# Antibody Fv variants against a bAvd-like domain-containing protein

The target was a bAvd-like domain-containing protein from Pseudomonadota.

Target sequence: MRLMTKLEELDAYTHTVLHQFPRIERHLLSAEMRGAMNKVMRQVVVAWKRKQKSAALFDLDVEVEVFRGLIRKAHRLGYINTERLEVWMRHTNEIGRMVGAWIKNEGGKAMQ

Starting Fv, numbered sequentially along each chain: VH: QITLKESGPTLVKPTQTLTLTCTVSGFSVKDYIVHWIRQPPGKALEWLGVISTEGITSYNAAFMSRLTITKDNSKNQVVLTMNNMDPVDTATYYCARASGSRDGLDYWGQGTLVTVSS VL: DIQMTQSPSSLSASVGDRVTITCKASQDINNYLAWYQQKPGKAPKLLIYDRKNRYTGVPDRFSGSGYGTDFTFTISSLQPEDIATYFCQQSLFARNTFGQGTKLEIK

Here is the predicted structure of the unmutated complex.
């Protein structure tokens, strides 16, 4: 599944960047973002295995948007530079586009 | 050919607002991150701030109360505005491009000297 | 903010000499370190990014090394055209900082 390959790339990049956050954040924002990344990965599996995919796919889309918000927060707090913000968002936006396409292919809401 | 060029006043009086425009060619500011850096005569480079492709900014803490970076994608321009200029702000001002996927400023403008004096 | 300290502040060397400049960060910046060359009256020019990678078109005599807090920039065989001031720059966090510069002169 191409989505899983791209998600693993995002996860690897996320691991690299979170390692460089201030030590004070190890059990705070860094942990929250690792958790949010894990939720996205979990929701892809849930959407794949469920017969009724619509609710699971919308939940997945929400978790991707939550993850984007956390990336922007890390930049506002000064923990990543603007170049890494751009790369991290590009990876995440690619995932979001794939989730959007999946929603459309399953006959979900066209007005999303 | 990739170029950046800083333009604006070369003489500013204390307390006035400086506005400098970085006009780029050979690439679009919608696709590349742009930084502003200054260099007082005979002194080190001093990073001022940055604007992302989406318009998100980050500033040097020492200047953030009086510094604004904006851009106009249609004109291919990035604009630096610095309020309340002082003689210590006399410097050559540069705009520079980041490569987007790696750290480093790969193209710089020629710079413009701004003198702040009465 | 992260302070970047270069050593030496200036140096003189002969053509063909090996030249070494160091840059120390006030805290761990991993590999987020770049080196720039600035010739008199000119804008800086990127030489090295990510502590060790030569930018396109940069001669092999220029190299960088280090990790964490201690970084080294080396010119293996000094050429007359290498007269310049050299700057390091950290870019780990949202706010960048430059070192104070090292002025290099030819004897």
């Amino acid at each position: 599944m191409r989505l899983m390959t791209k998600l693993e790339e995002l996860d690897a990049y996320t691991h690299t960047v979170l390692h460089q956050f201030p030590r004070i954040e190890r059990h705070l924002l860094s942990a929250e973002m690792r958790g949010a990344m894990n939720k996205v990965m979990r929701q892809v599996v849930v959407a794949w295995k469920r017969k009724q995919k619509s609710a699971a796919l919308f939940d997945l889309d929400v978790e991707v948007e939550v993850f984007r918000g956390l990336i922007r927060k890390a930049h506002r707090l000064g923990y990543i530079n603007t170049e890494r913000l751009e790369v991290w968002m590009r990876h995440t936006n690619e995932i979001g586009r794939m989730v959007g396409a999946w929603i459309k292919n399953e006959g979900g809401k066209a007005m999303q | 050919q990739i170029t950046l060029k800083e333009s604006g006043p070369t003489l500013v009086k204390p307390t006035q607002t400086l506005t400098l425009t970085c006009t780029v060619s050979g690439f679009s500011v919608k696709d590349y991150i742009v930084h502003w850096i200054r260099q007082p005569p005979g002194k080190a480079l001093e990073w001022l701030g940055v604007i992302s492709t989406e318009g998100i900014t980050s500033y040097n803490a020492a200047f953030m109360s009086r510094l604004t970076i904006t851009k106009d994608n249609s004109k291919n321009q990035v604009v630096l505005t610095m309020n309340n200029m002082d003689p210590v702000d006399t410097a050559t001002y540069y705009c520079a491009r980041a490569s987007g996927s790696r750290d480093g400023l790969d193209y710089w403008g020629q710079g413009t000297l701004v003198t702040v004096s009465s | 903010d992260i302070q970047m300290t270069q050593s030496p502040s200036s140096l003189s060397a002969s053509v063909g000499d090996r030249v070494t400049i160091t840059c120390k960060a006030s805290q761990d910046i991993n590999n987020y370190l770049a080196w720039y060359q600035q010739k008199p009256g000119k804008a800086p020019k990127l030489l090295i990014y990510d502590r060790k990678n030569r930018y396109t078109g940069v001669p092999d005599r220029f190299s960088g090394s280090g990790y964490g807090t201690d970084f080294t920039f080396t010119i293996s065989s000094l050429q007359p055209e290498d007269i310049a001031t050299y700057f390091c720059q950290q870019s780990l966090f949202a706010r960048n900082t430059f070192g104070q510069g090292t002025k290099l002169e030819i004897k």

All structures and binding effects here were computed, not measured.

## Step 1. Isoleucine in place of VH Val50

VH Val50, in CDR-H2, rested against target Thr82. Lengthening it to isoleucine was predicted to destabilize the complex severely, and the variant could not be placed reliably on the target. The site may have had no room for another methyl group.

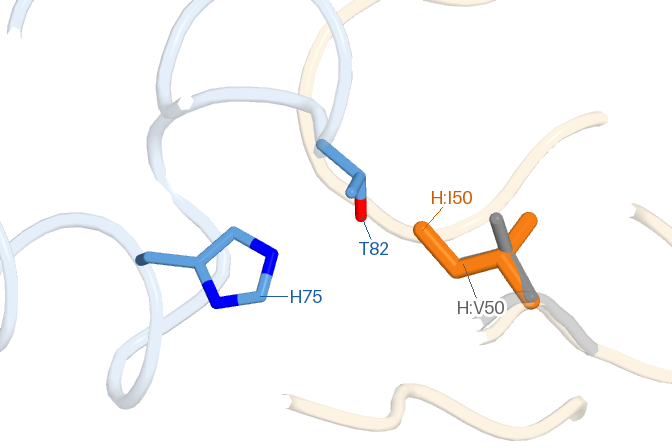
Isoleucine (orange) in place of VH Val50 (gray), overlaid on the earlier pose, with target His75 and Thr82 (blue). These views use one predicted model apiece and draw its polar contacts as dashes; only those that persist from model to model count as bonds in the text.

## Step 2. Tyrosine in place of VH Thr53

VH Thr53, also in CDR-H2, lay against target Glu86 and hydrogen-bonded to it through both backbone and side chain. With tyrosine, predicted binding was weaker. The pose was uncertain, but a hydroxyl at the end of a ring probably could not reproduce threonine's close grip on the carboxylate.

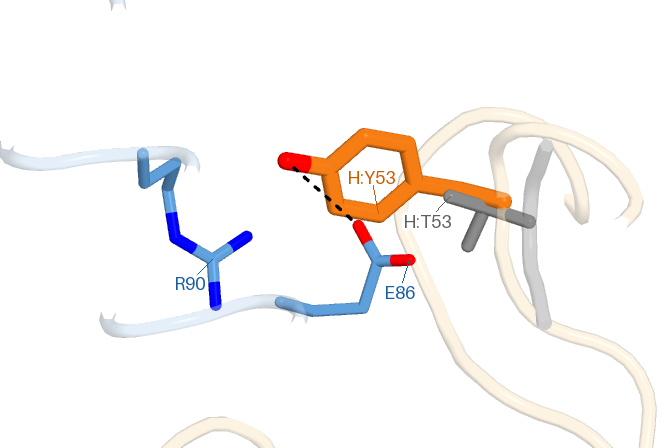
Tyrosine in place of VH Thr53, with target Glu86 and Arg90.

## Step 3. Tyrosine in place of VL Leu92

In CDR-L3, VL Leu92 touched target Gln20, while its backbone hydrogen-bonded to target Arg84. The swap was predicted to be neutral and was not kept. Tyrosine still touched Gln20 and bonded to that residue's backbone, but the Arg84 bond disappeared, as did packing between VL Phe93 and target Tyr79. Gains and losses apparently cancelled.

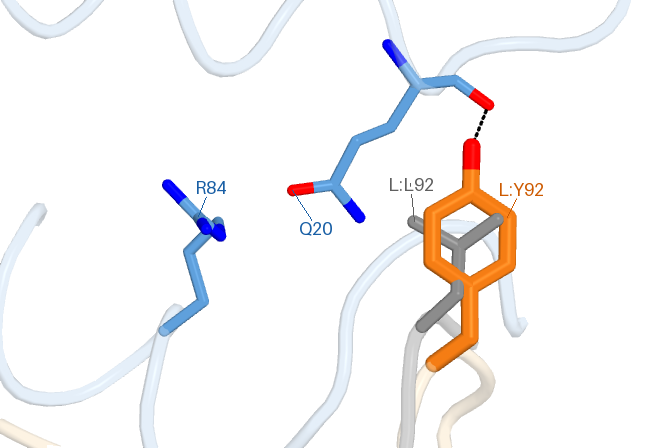
Tyrosine in place of VL Leu92, with target Gln20 and Arg84.

## Step 4. Arginine in place of VH Ser52, asparagine in place of VH Asp103

VH Ser52, in CDR-H2, only grazed target Thr82 and Glu86. VH Asp103, in CDR-H3, hydrogen-bonded to target Asn81 and formed a salt bridge with target Arg84, though it sat near the like charge of target Glu83.

The pair was predicted to be strongly deleterious, and no dependable pose emerged. Crowding by arginine or loss of the salt bridge could have been responsible; the two could not be separated.

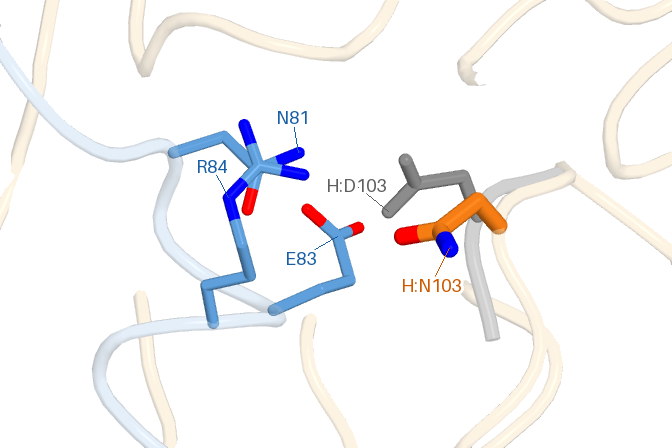
Asparagine in place of VH Asp103, overlaid on the earlier pose, with target Asn81, Glu83 and Arg84.

## Step 5. Asparagine in place of VL Tyr32

VL Tyr32, in CDR-L1, lay against target Gln20 and Arg84 and hydrogen-bonded to the glutamine. Asparagine left predicted binding essentially unchanged, so tyrosine stayed. The smaller residue gave up those contacts for a hydrogen bond to Arg84, which may have made up for them.

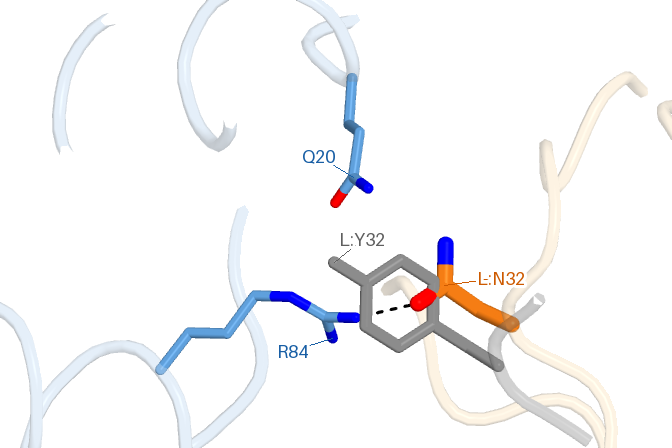
Asparagine in place of VL Tyr32, with target Gln20 and Arg84.

## Step 6. Histidine in place of VH Ile33

VH Ile33, in CDR-H1, nestled against Thr82, Glu83 and Glu86 on a target helix. Predicted binding was much weaker with histidine, and the variant had no well-defined placement. A flat, polar ring presumably fitted this patch less well than a branched aliphatic side chain.

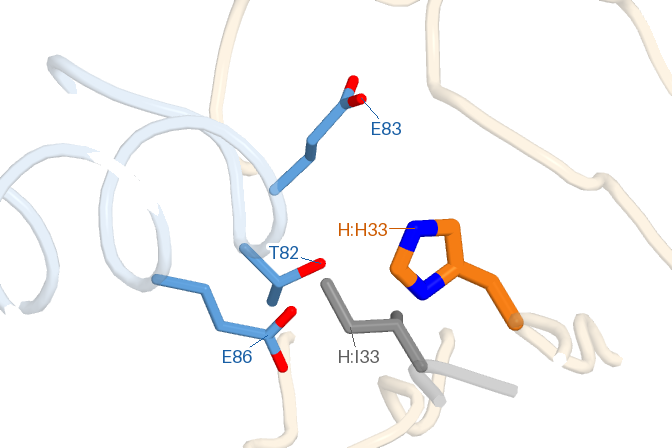
Histidine in place of VH Ile33, with target Thr82, Glu83 and Glu86.

## Step 7. Phenylalanine in place of VH Ser58

The starting Fv was still the running best, and its VH Ser58, in CDR-H2, scarcely reached target His75 and Thr82. Phenylalanine was predicted to stabilize the complex greatly, and this variant became the running best.

The ring packed against target His75, Arg76 and Gly78, where a helix gave way to a loop, and VH Ser52 gained a hydrogen bond to target Glu86. The benefit probably came from burying surface that serine was too short to cover.

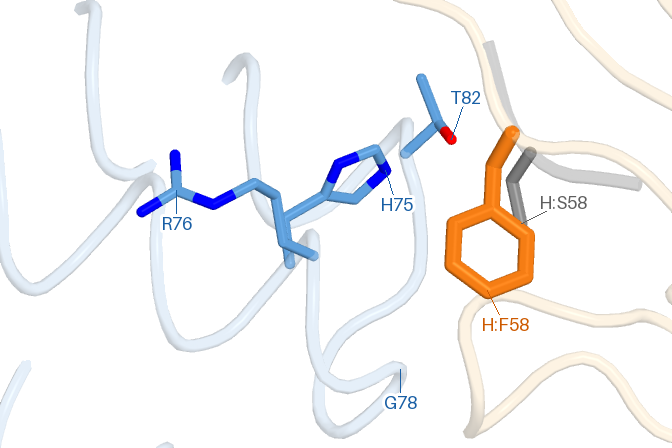
Phenylalanine in place of VH Ser58, with target His75, Arg76, Gly78 and Thr82.

## Step 8. Proline in place of VL Asn30

In the running best, VL Asn30 of CDR-L1 just brushed target Gln20. Proline was predicted to be neutral and was not carried forward. It made no persistent contact with the target, suggesting that little depended on this peripheral position.

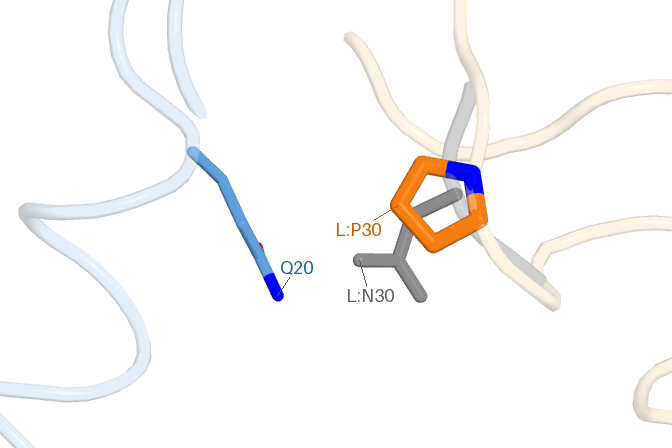
Proline in place of VL Asn30, with target Gln20.

## Step 9. Glutamate in place of VH Ser101

VH Ser101, in CDR-H3, made only glancing contact with target Val87. Glutamate was predicted to be beneficial and joined VH Phe58 in the running best.

It formed a salt bridge with target Arg84, hydrogen-bonded to target Tyr13 and packed against both, as well as Val87, while its backbone bonded to target Asn81. Its reach and charge apparently outweighed two costs: VH Arg102 now lay near the like charge of Arg84, and VL Tyr32 no longer packed against that target residue.

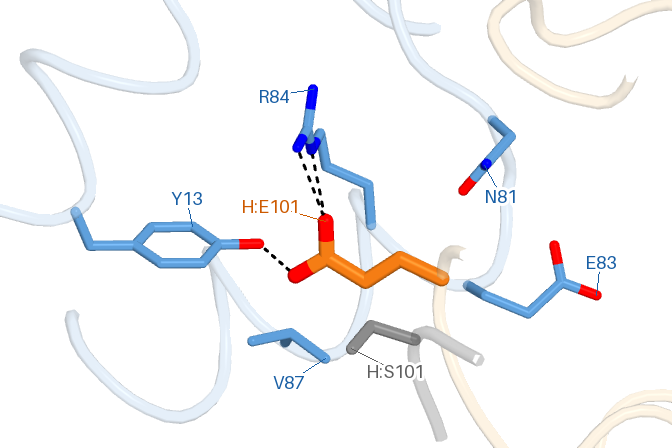
Glutamate in place of VH Ser101, with target Tyr13, Asn81, Glu83, Arg84 and Val87.

## Step 10. Tyrosine in place of VH Glu101

This swap replaced the glutamate that engaged target Tyr13, Asn81, Arg84 and Val87. It was predicted to destabilize the complex severely. The Fv shifted, with tyrosine touching Val87 and hydrogen-bonding to target Arg90. Although VH Arg102 was no longer close to Arg84, losing the carboxylate's salt bridge and hydrogen bond likely mattered more.

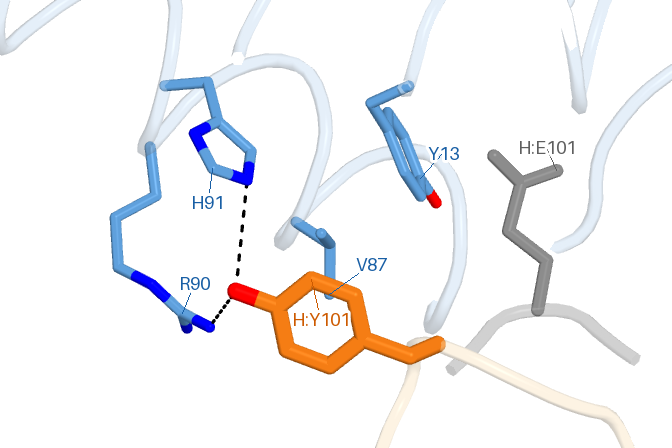
Tyrosine in place of VH Glu101, the earlier Fv overlaid on the new pose, with target Tyr13, Val87, Arg90 and His91.

## Step 11. Aspartate in place of VH Phe58

VH Phe58 covered target His75 and Gly78 in the running best. With aspartate, predicted binding was far weaker. The new side chain merely skimmed target Thr82, and VH Glu101 lost its contacts with target Asn81 and Val87. Like serine, aspartate seemed too small and polar to do the ring's job.

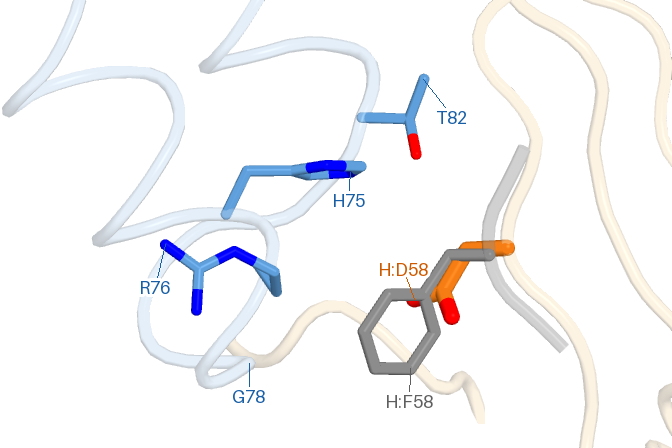
Aspartate in place of VH Phe58, with target His75, Arg76, Gly78 and Thr82.

## Step 12. Alanine in place of VH Thr53, arginine in place of VL Tyr32

VH Thr53 still held target Glu86, while VL Tyr32 now hydrogen-bonded to target Arg84. Together the swaps were predicted to be deleterious. Alanine retained only the backbone bond to Glu86, and arginine brought a positive charge close to Arg84. VH Glu101 also traded its bond to target Asn81 for packing against target Glu83. Either the missing hydroxyl or the repulsion could have accounted for the decline.

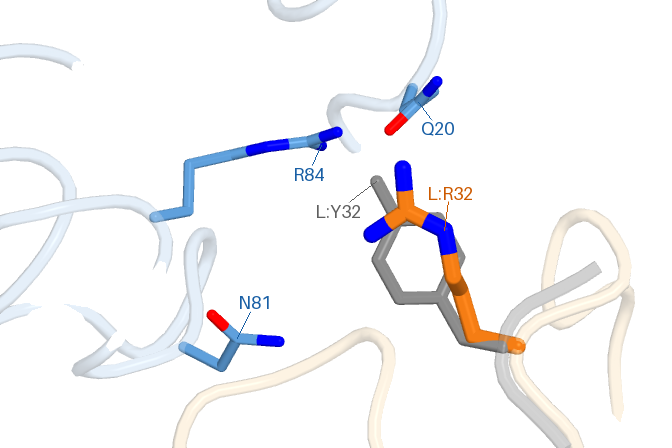
Arginine in place of VL Tyr32, with target Gln20, Asn81 and Arg84.

## Step 13. Aspartate in place of VL Tyr32

Here VL Tyr32, with its hydrogen bond to target Arg84, was changed alone. Aspartate was predicted to be strongly deleterious. It did form a salt bridge with Arg84, but VH Glu101 lost its hold on target Tyr13 and its backbone bond to target Asn81. The two carboxylates may have competed for one arginine, disturbing a more valuable arrangement.

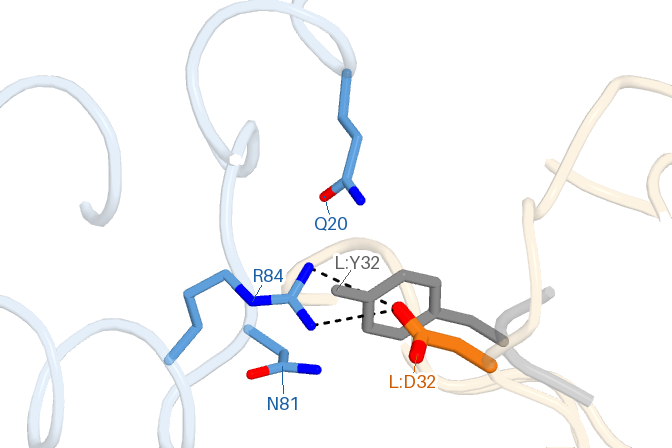
Aspartate in place of VL Tyr32, with target Gln20, Asn81 and Arg84.

## Step 14. Methionine in place of VH Glu101, leucine in place of VL Phe93

VH Glu101 contacted target Tyr13, Asn81, Arg84 and Val87, whereas VL Phe93, in CDR-L3, lightly touched the target loop from Gly78 to Asn81. Predicted binding was much weaker for the double swap.

Neither new residue kept a lasting contact, and the Fv moved, breaking the bonds from VL Tyr32 to Arg84 and from the VL Leu92 backbone to Asn81. Loss of the carboxylate would fit step 10, although leucine may have contributed.

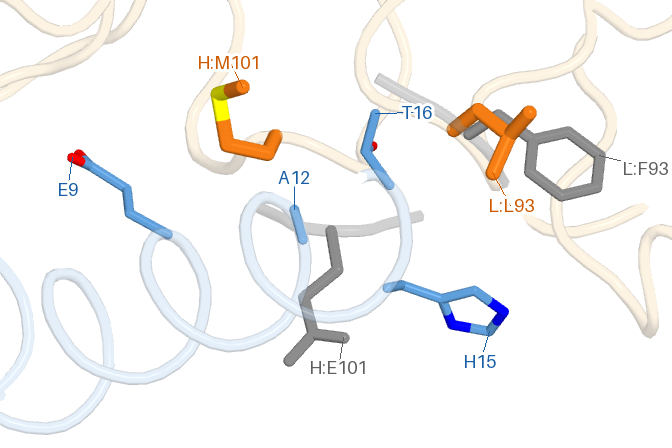
Methionine in place of VH Glu101 and leucine in place of VL Phe93, the earlier Fv overlaid on the new pose, with target Glu9, Ala12, His15 and Thr16.

## Step 15. Asparagine in place of VL Ser91

VL Ser91, in CDR-L3, hydrogen-bonded to target Asn81 through its backbone. The swap was predicted to be neutral, and serine remained. Asparagine preserved the bond, and VH Glu101 picked up packing against target Glu83. A main-chain contact probably explained the tolerance for a different side chain.

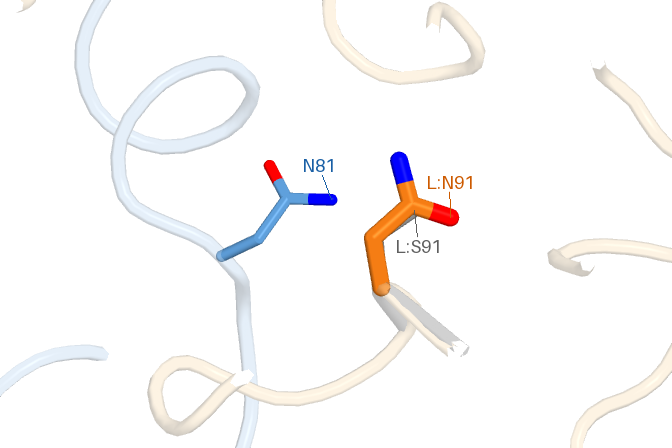
Asparagine in place of VL Ser91, with target Asn81.

## Step 16. Serine in place of VH Asp103, phenylalanine in place of VL Tyr32

By now VH Asp103 had no stable contact with the target, while VL Tyr32 hydrogen-bonded to target Arg84. The pair was predicted to stabilize the complex, and both swaps entered the running best.

Serine made no lasting contact either, but phenylalanine packed against Arg84, and VH Glu101 moved its packing from target Val87 to target Glu83. The ring contact may have helped, as may removing an idle negative charge near VH Glu101, but neither swap was tried alone.

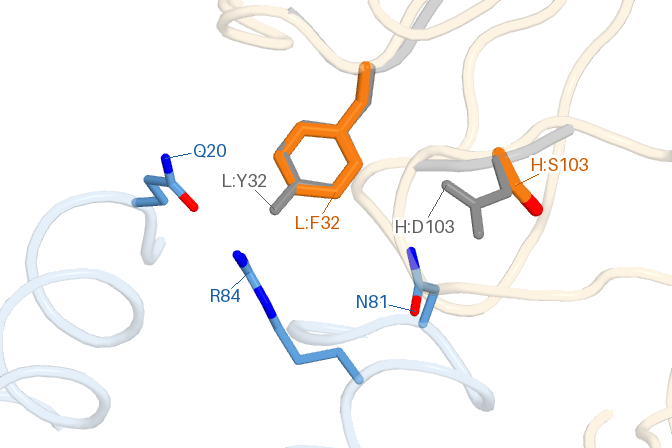
Phenylalanine in place of VL Tyr32 and serine in place of VH Asp103, with target Gln20, Asn81 and Arg84.

## The resulting Fv

The best design overall carried VH Phe58, Glu101 and Ser103 with VL Phe32. Its predicted binding was far stronger than that of the starting Fv, and its interface was modelled with confidence.

Final sequence: VH: QITLKESGPTLVKPTQTLTLTCTVSGFSVKDYIVHWIRQPPGKALEWLGVISTEGITFYNAAFMSRLTITKDNSKNQVVLTMNNMDPVDTATYYCARASGERSGLDYWGQGTLVTVSS VL: DIQMTQSPSSLSASVGDRVTITCKASQDINNFLAWYQQKPGKAPKLLIYDRKNRYTGVPDRFSGSGYGTDFTFTISSLQPEDIATYFCQQSLFARNTFGQGTKLEIK

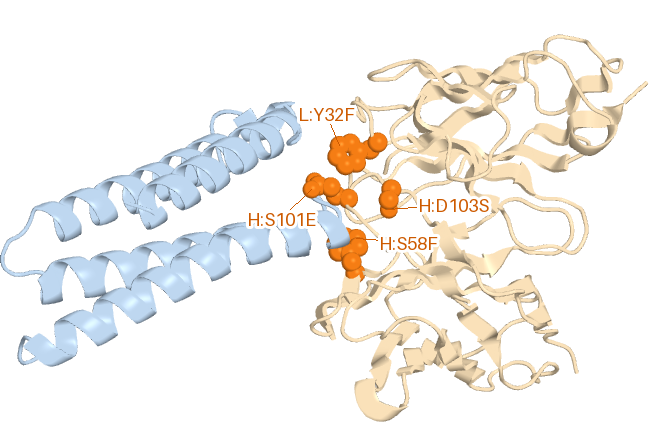
The whole final complex, with the target pale blue, the Fv pale orange and the side chains that differ from the start as orange spheres.

## What this target wanted from a binder

The predictions favored two anchors: an aromatic ring at VH 58 over target His75, Arg76 and Gly78, and a glutamate at VH 101 linking target Tyr13 and Arg84. Along the target helix bearing Thr82, Glu83 and Glu86, they favored keeping the branched VH Ile33 and Val50 and the short hydroxyl-bearing side chain of VH Thr53. VH His35 and Ser52 supplied further hydrogen bonds to those glutamates.

The backbone of VL residues 91, 92 and 94 held the target loop from Gly78 to Asn81, and the swaps tried at VL 30, 91 and 92 made little difference. An uncharged residue suited VL 32, with phenylalanine favored when paired with VH Ser103.

The predictions argued against extra bulk at VH 50 or 53, histidine at VH 33, a small polar residue at VH 58, and an uncharged one at VH 101. They also disfavored aspartate, and possibly arginine, at VL 32: even a new salt bridge to target Arg84 was a poor trade when the contacts of VH Glu101 suffered.